Student: How can a nanobody grip a site where greasy helical side chains lie among charged residues and loop backbone? The target is bacterial peptide methionine sulfoxide reductase MsrA.

Target sequence: MAQKELIVGGGCFWCTEAVFELLRGVSDVESGYANGDVPNPDYRMICGGDTGYAEVIRITYDDEIIDLDTLFDVFFATHNPTTLNRQGADEGTQYRSCICYEDEGTLKAAKRAIERAQADYNDPIVTTLEPLRNYYPAEDYHQDYYRQNPMQGYCNAVIPPKIVKLIEKFSDKVT

Starting nanobody: DVQLVESGGGLVQPGGSLRLSCAASESIFSYSFMAWYRQGPGEQRELVAVILPDGYTYYADSVKGRFTISRDNAKNMVYLLMSNLRPEDTAVYYCNRLGYRPWGQGTQVTVSS

Folding the sequences together gives this model.
């Protein structure tokens, strides 16, 4: 029972991937699309904002090394969960803060995590708690994007502050 | 892939100093978060210090005030200046891009009286 999966969306999946791939106990982070209305989506279709898909990551982790509560605490600390269908300058339902759950235990842990995180935010957390309906991996060039493209302008502007927050708050979880 | 070679370790007495060096071979060094880690006998590898491209630094509480991380982007080098060394600093020290999985051989630091 060592390996588990968690699917979350916190805006642009390049940003979310960059944070979670630094965690001890996380063995894989895959960028993808979840809970939309068309089969076999690609990035161009998602960018239209009308497919229902969220940009998400699928986190594979060892629950003997890192637990679900820690993953959620990292999630809420490293993006803004209070802006409906938006993350910074990225507007659209594909950028929504969301947790796509597959079981009741995950749903309950997510609700507790929202209660913990709300103390850090003046505005209400608007993260959607969604039953996972479908999931498609994003195209290969999206995977590991920040690690491969650290010089890219959007990445340089948006991702470093998130990583600094991760290091400062969760240094014992960083690998 | 980035090749990272650690050097500068050795045997020192408590209170002594060492300067570790890390040579990187890749052009993306100037955009990378660079870090020093250490792993003591029977322990898991722990993050010691991080330096960002813009010079921001982070230190673990156990080394804050005693260790200084620095970088030279022109030479693709990262350094760890270790001062006032203690026996608990004994470890293999590794340099890497933050979160990058492949590890080098590291450099052994032994603090013993």
């Amino acid at each position: 029972m060592a390996q588990k999966e968690l699917i979350v969306g916190g805006g642009c999946f390049w940003c979310t991937e960059a944070v979670f791939e630094l965690l001890r106990g996380v063995s894989d982070v895959e960028s993808g699309y979840a809970n939309g209305d068309v089969p076999n989506p690609d990035y161009r279709m998602i960018c239209g904002g009308d497919t229902g898909y969220a940009e998400v990551i699928r986190i594979t982790y060892d629950d003997e090394i890192i637990d679900l509560d820690t993953l959620f605490d990292v999630f809420f600390a490293t993006h803004n969960p209070t802006t409906l269908n938006r993350q910074g300058a990225d507007e659209g339902t594909q950028y929504r803060s969301c947790i796509c759950y597959e079981d009741e235990g995950t749903l309950k842990a997510a609700k507790r995590a929202i209660e913990r995180a709300q103390a850090d935010y003046n505005d209400p957390i608007v993260t959607t708690l969604e039953p996972l309906r479908n999931y498609y991996p994003a195209e290969d060039y999206h995977q590991d994007y920040y690690r491969q493209n650290p010089m890219q302008g959007y990445c340089n502007a948006v991702i470093p502050p998130k990583i600094v927050k991760l290091i400062e708050k969760f240094s014992d979880k960083v690998t | 892939d980035v090749q990272l070679v650690e050097s500068g370790g050795g045997l020192v007495q408590p209170g002594g100093s060492l300067r570790l060096s890390c040579a990187a071979s890749e052009s993306i060094f100037s955009y990378s978060f660079m870090a020093w880690y250490r792993q003591g006998p029977g322990e898991q590898r722990e993050l010691v210090a991080v330096i960002l491209p813009d010079g921001y630094t982070y230190y673990a509480d156990s080394v804050k005030g005693r260790f200084t991380i620095s970088r030279d982007n022109a030479k693709n080098m990262v350094y760890l200046l270790m001062s006032n060394l203690r026996p608990e600093d004994t470890a293999v020290y590794y340099c890497n891009r933050l979160g990058y999985r492949p590890w080098g051989q590291g450099t052994q630091v032994t603090v013993s009286s």

Tutor: It has to cover nonpolar surface while leaving polar groups with partners. At the start, the binder's CDR1 lies over target Pro150, Met151 and Pro160, CDR2 meets the target helix around Ile167, and CDR3 hydrogen-bonds to target Arg147 and Thr175. Numbering is sequential along each chain, not by an antibody scheme. All structures and binding effects here are computed, not measured, and may be mistaken.

Student: What comes of giving the binder tryptophan in place of Ser32 and valine in place of Tyr58?

Tutor: Predicted affinity rises, making this variant the incumbent, the design that new mutations build on. Val58 keeps tyrosine's contact with target Ile167 and Glu168 but loses its hydrogen bond to Ser171. Trp32 grazes target Pro150, and binder Leu52 now meets target Val164. Either mutation could be responsible.

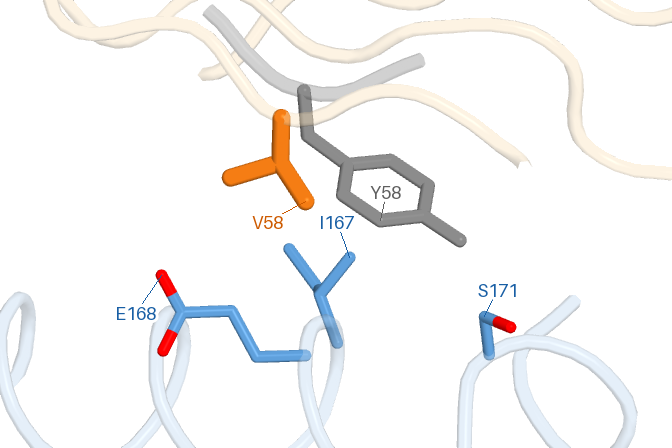
Valine (orange) in place of Tyr58 (gray), with target Ile167, Glu168 and Ser171 in blue. Only one of the repeated predictions is pictured each time, with dashes for its possible hydrogen bonds; a bond that most other predictions lack is treated as absent in the text.

Student: And leucine in place of Trp32, with tryptophan in place of Val58?

Tutor: This is superior by the score, and both are kept. Position 32 still only brushes target Pro150, while Trp58 spans target Ile167, Glu168 and now Ser171. The broad ring plausibly covers more helix than valine can.

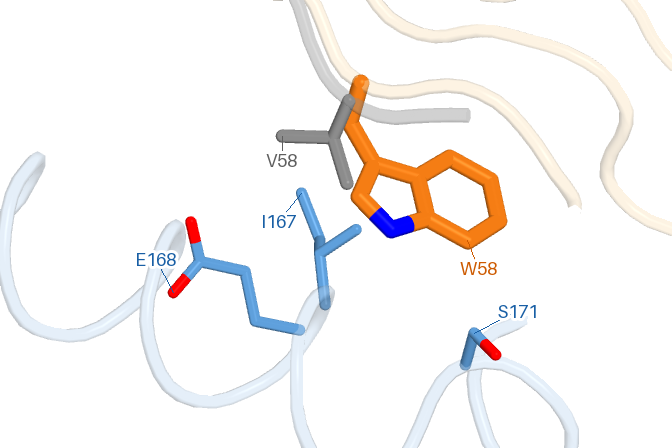
Tryptophan in place of Val58, beside target Ile167, Glu168 and Ser171.

Student: What about tryptophan in place of Leu32, phenylalanine in place of Leu52 and asparagine in place of Pro53?

Tutor: Predicted affinity is about level, so the incumbent stays. Phe52 reaches beyond target Val164 to Pro160, Ile163 and Ile167, while Trp32 and Asn53 make only glancing contact. Binder Trp58 loses target Glu168 and binder Leu98 loses target Val174, perhaps cancelling the gains.

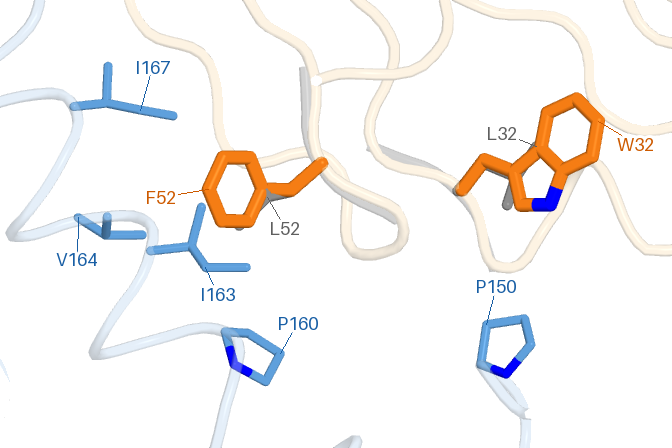
Phenylalanine in place of Leu52 and tryptophan in place of Leu32, with target Pro150, Pro160 and Val164.

Student: Leucine in place of Thr57 and tyrosine in place of Trp58?

Tutor: The pair is inferior by the score. Neither residue at 57 engages the target. Tyr58 hydrogen-bonds to target Ser171 but gives up Glu168, suggesting that the bond does not repay the loss of the larger ring.

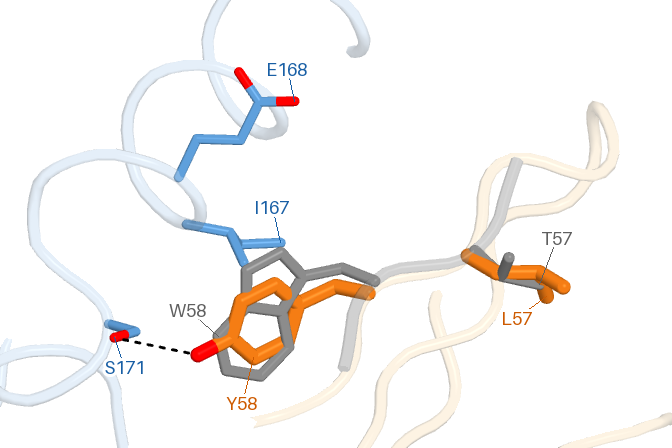
Tyrosine in place of Trp58 and leucine in place of Thr57, with target Ile167, Glu168 and Ser171.

Student: In CDR3, how do glutamate in place of Leu98 and glutamine in place of Tyr100 fare?

Tutor: Predicted affinity falls sharply, and the binder cannot be placed reliably. In the incumbent, Leu98 nestles among target Leu22, Ile167 and Val174, whereas Tyr100 just skims target Arg147. Burying a charge in that greasy patch is the likelier cause.

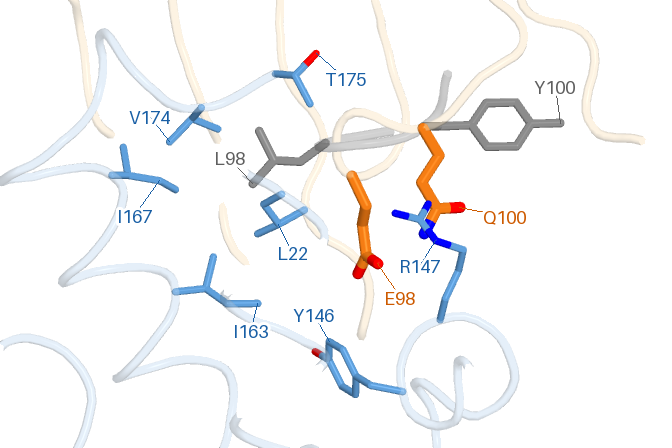
Glutamate in place of Leu98 and glutamine in place of Tyr100, overlaid on the incumbent's pose with target Leu22, Arg147, Ile167 and Val174.

Student: Suppose tyrosine in place of Trp58 comes with glutamate in place of Arg101.

Tutor: Predicted affinity falls. Tyr58 keeps tryptophan's neighbours and bonds to target Ser171, but Glu101 loses arginine's hydrogen bond to the backbone of target Val26. A carboxylate cannot replace arginine as a donor, though the smaller ring may also contribute.

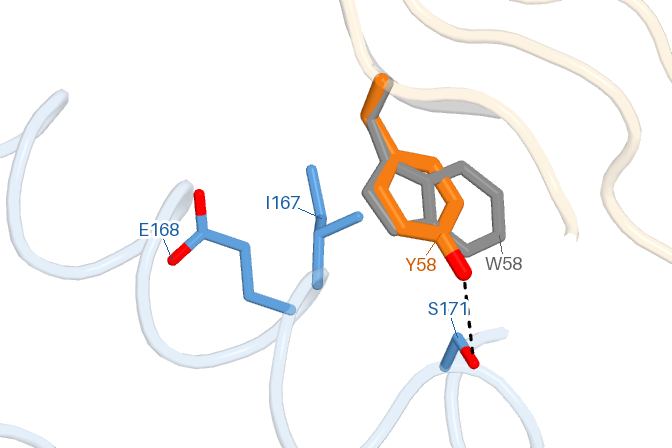
Tyrosine in place of Trp58, beside target Ile167, Glu168 and Ser171.

Student: What of phenylalanine in place of Tyr31, tyrosine in place of Phe33 and serine in place of Arg97?

Tutor: That variant is far inferior by the score. Phe31 loses target Pro150, Ser97 lacks arginine's hydrogen bond to the backbone of target Arg147, and binder Gly99 parts from target Thr175. New hydrogen bonds, including one from Tyr33 to target Tyr146, apparently cannot compensate.

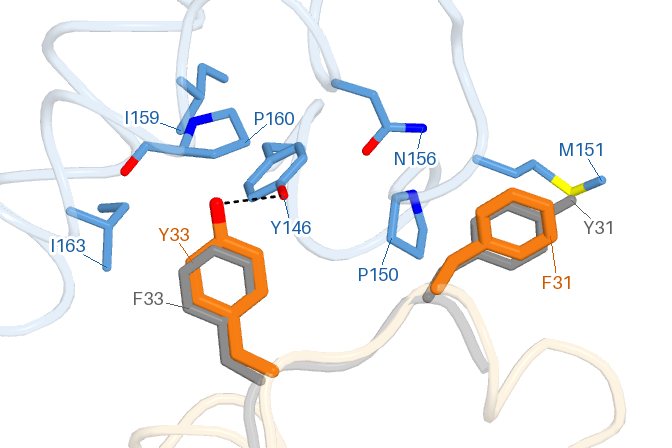
Tyrosine in place of Phe33 and phenylalanine in place of Tyr31, with target Tyr146, Pro150, Met151 and Pro160.

Student: Methionine in place of Trp58 and leucine in place of Arg97?

Tutor: Predicted affinity falls steeply. Met58 rests on target Val164 and Ile167, leaving Glu168 and Ser171, and Leu97 has no stable contact. Arg97 sits near a like charge in target Arg147, but its packing and hydrogen bond there may outweigh the repulsion.

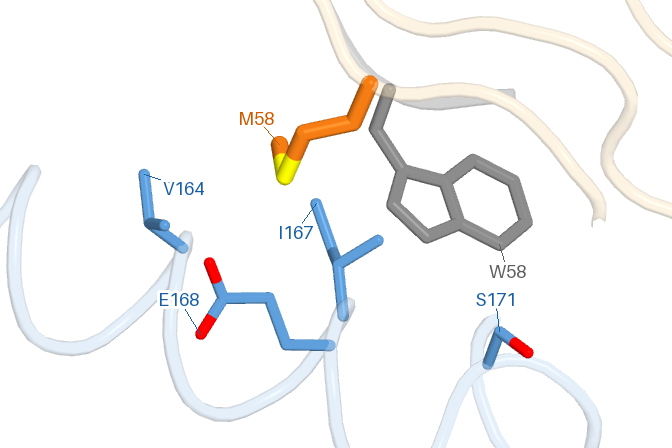
Methionine in place of Trp58, with target Val164, Ile167, Glu168 and Ser171.

Student: How about serine in place of both Leu32 and Pro53, with tyrosine in place of Trp58?

Tutor: By the score it is inferior. Neither serine engages the target, and binder Ile28 and Tyr31 both slip off target Pro150, perhaps because the loops shift. Tyr58 again bonds to target Ser171 with no net benefit, although none of these variants isolates it.

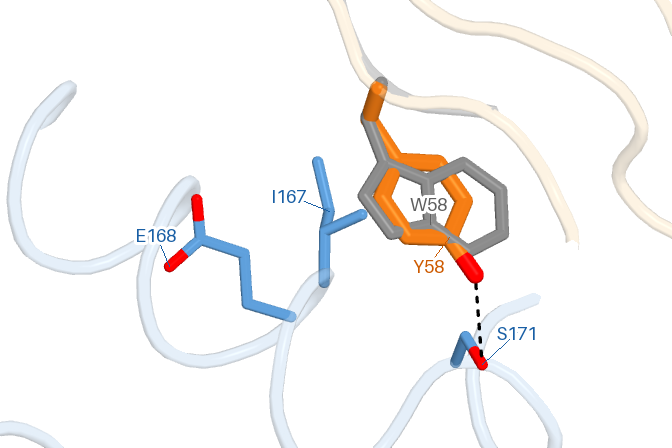
Tyrosine in place of Trp58, near target Ile167, Glu168 and Ser171.

Student: And isoleucine in place of Tyr31 with histidine in place of Gly99?

Tutor: There is a large fall in predicted affinity. Ile31 loses target Pro150 and hardly reaches Met151. His99 gains neighbours, including target Leu22 and Tyr146, and bonds to target Glu21, but glycine's backbone bond to target Thr175 is gone. More contact need not mean a better fit.

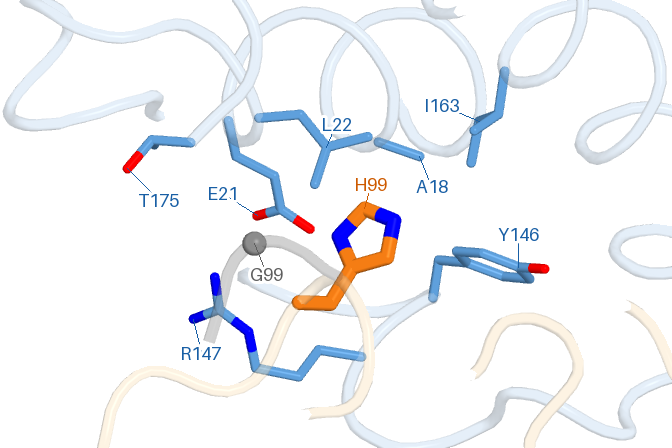
Histidine in place of Gly99, with target Glu21, Leu22, Tyr146, Arg147 and Thr175.

Student: What follows from isoleucine in place of Phe33, aspartate in place of Arg97 and leucine in place of Arg101?

Tutor: The result is inferior by the score. Ile33 still covers target Pro160 and Ile163, but both arginines' bonds to the target backbone vanish, as does that from binder Gly99 to target Thr175. Despite its opposite charge, Asp97 forms no lasting pair with target Arg147.

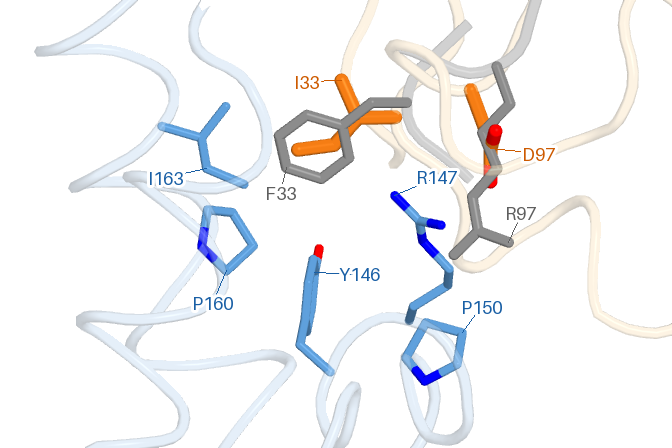
Isoleucine in place of Phe33 and aspartate in place of Arg97, with target Arg147, Pro160 and Ile163.

Student: Phenylalanine in place of Leu52, glutamate in place of Gly55 and leucine in place of Thr57?

Tutor: Predicted affinity rises, and all three enter the incumbent. Position 52 trades target Val164 for Pro160, binder Phe33 spreads onto target Val164 and Ile167, and binder Tyr56 takes over from Trp58 in packing against target Glu168. Glu55 and Leu57 make no steady contact. The aromatic rings may fit together better, but no single mutation can be credited.

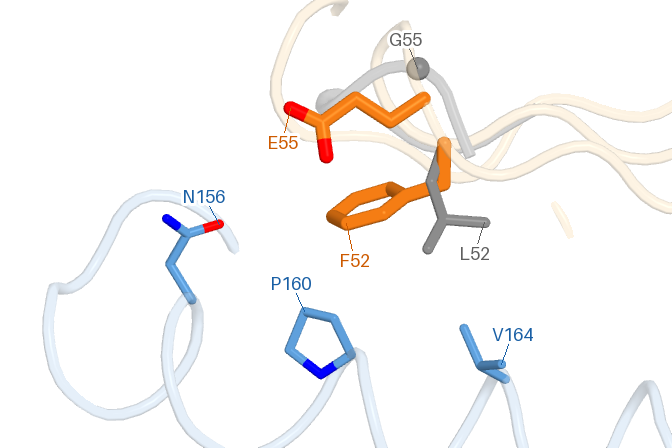
Phenylalanine in place of Leu52 and glutamate in place of Gly55, with target Asn156, Pro160 and Val164.

Student: What about glutamate in place of Tyr31, phenylalanine in place of Tyr56 and tyrosine in place of Gly99?

Tutor: It is far inferior to the new incumbent by the score. Glu31 loses target Pro150, and Phe56, lacking a hydroxyl, cannot bond to target Glu168. Tyr99, like histidine, gains neighbours but forfeits the bond to target Thr175, so bulk here may displace the backbone.

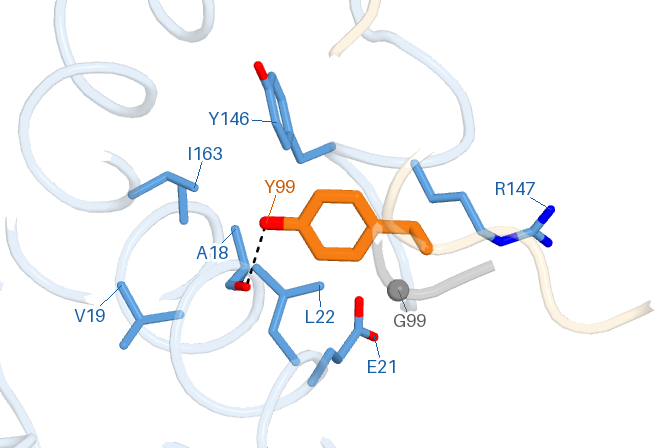
Tyrosine in place of Gly99, with target Ala18, Glu21, Leu22, Tyr146 and Arg147.

Student: Serine in place of Ile28 and isoleucine in place of Tyr56?

Tutor: Predicted affinity falls a long way. Ser28 only brushes target Pro150, where isoleucine sits against it. Ile56 loses both tyrosine's packing on target Val164 and its bond to Glu168, suggesting that greasiness alone is insufficient there.

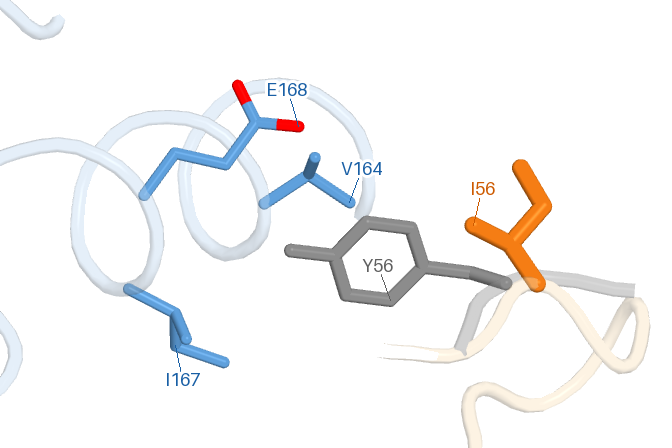
Isoleucine in place of Tyr56, with target Val164, Ile167 and Glu168.

Student: How do threonine in place of Tyr31 and arginine in place of Tyr56 compare?

Tutor: They are greatly inferior by the score. Thr31 keeps target Met151 but not Pro150. Arg56 could in principle pair with target Glu168, yet it merely grazes Val164, so tyrosine's geometry may matter more than a complementary charge.

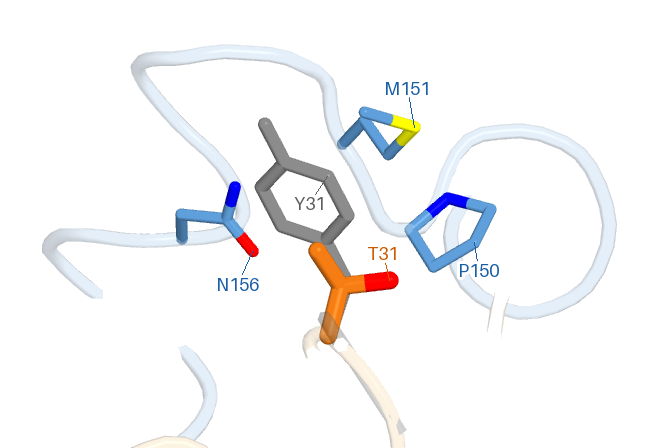
Threonine in place of Tyr31, with target Pro150, Met151 and Asn156.

Student: And arginine in place of Tyr31 with glycine in place of Phe33?

Tutor: Predicted affinity falls heavily, and no trustworthy arrangement emerges. The mutations remove the rings covering target Pro150 and Met151 and the helical face from Pro160 to Ile167, probably stripping away much of the nonpolar interface.

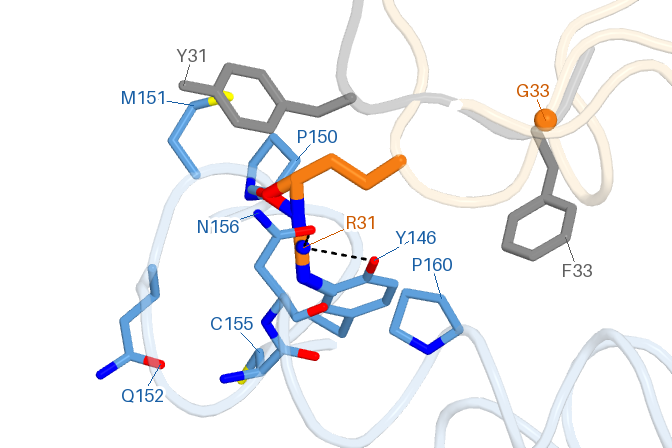
Arginine in place of Tyr31 and glycine in place of Phe33, with target Pro150, Met151 and Pro160.

Student: Which design is best overall?

Tutor: The incumbent carrying Leu32, Phe52, Glu55, Leu57 and Trp58. It is far superior to the start by the score, and its interface is modelled with confidence.

Final nanobody: DVQLVESGGGLVQPGGSLRLSCAASESIFSYLFMAWYRQGPGEQRELVAVIFPDEYLWYADSVKGRFTISRDNAKNMVYLLMSNLRPEDTAVYYCNRLGYRPWGQGTQVTVSS

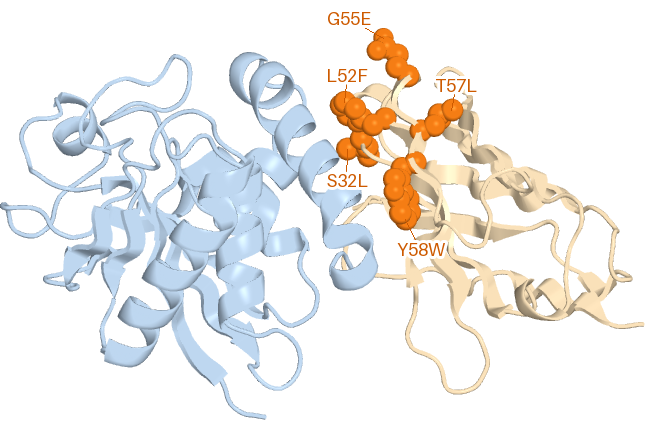
The final complex, with the target pale blue, the binder pale orange and side chains that differ from the start as orange spheres.

Student: So what does this target want from a binder?

Tutor: The predictions favor aromatic cover for the target helix from Pro160 to Ser171, supplied by binder Phe33, Phe52, Trp58 and Tyr56, whose hydroxyl also bonds to target Glu168. They favor binder Ile28 and Tyr31 over the target's Pro150 loop. In CDR3 they favor Arg97 to reach the backbone of target Arg147, nonpolar Leu98 against target Ile167 and Val174, and tiny Gly99 for backbone pairing with target Thr175.

They disfavor charge at binder position 98, bulk at 99, and replacing Tyr31, Tyr56 or Arg97, even where a new charge looks complementary. Since the mutations come in groups, each of these preferences remains an inference.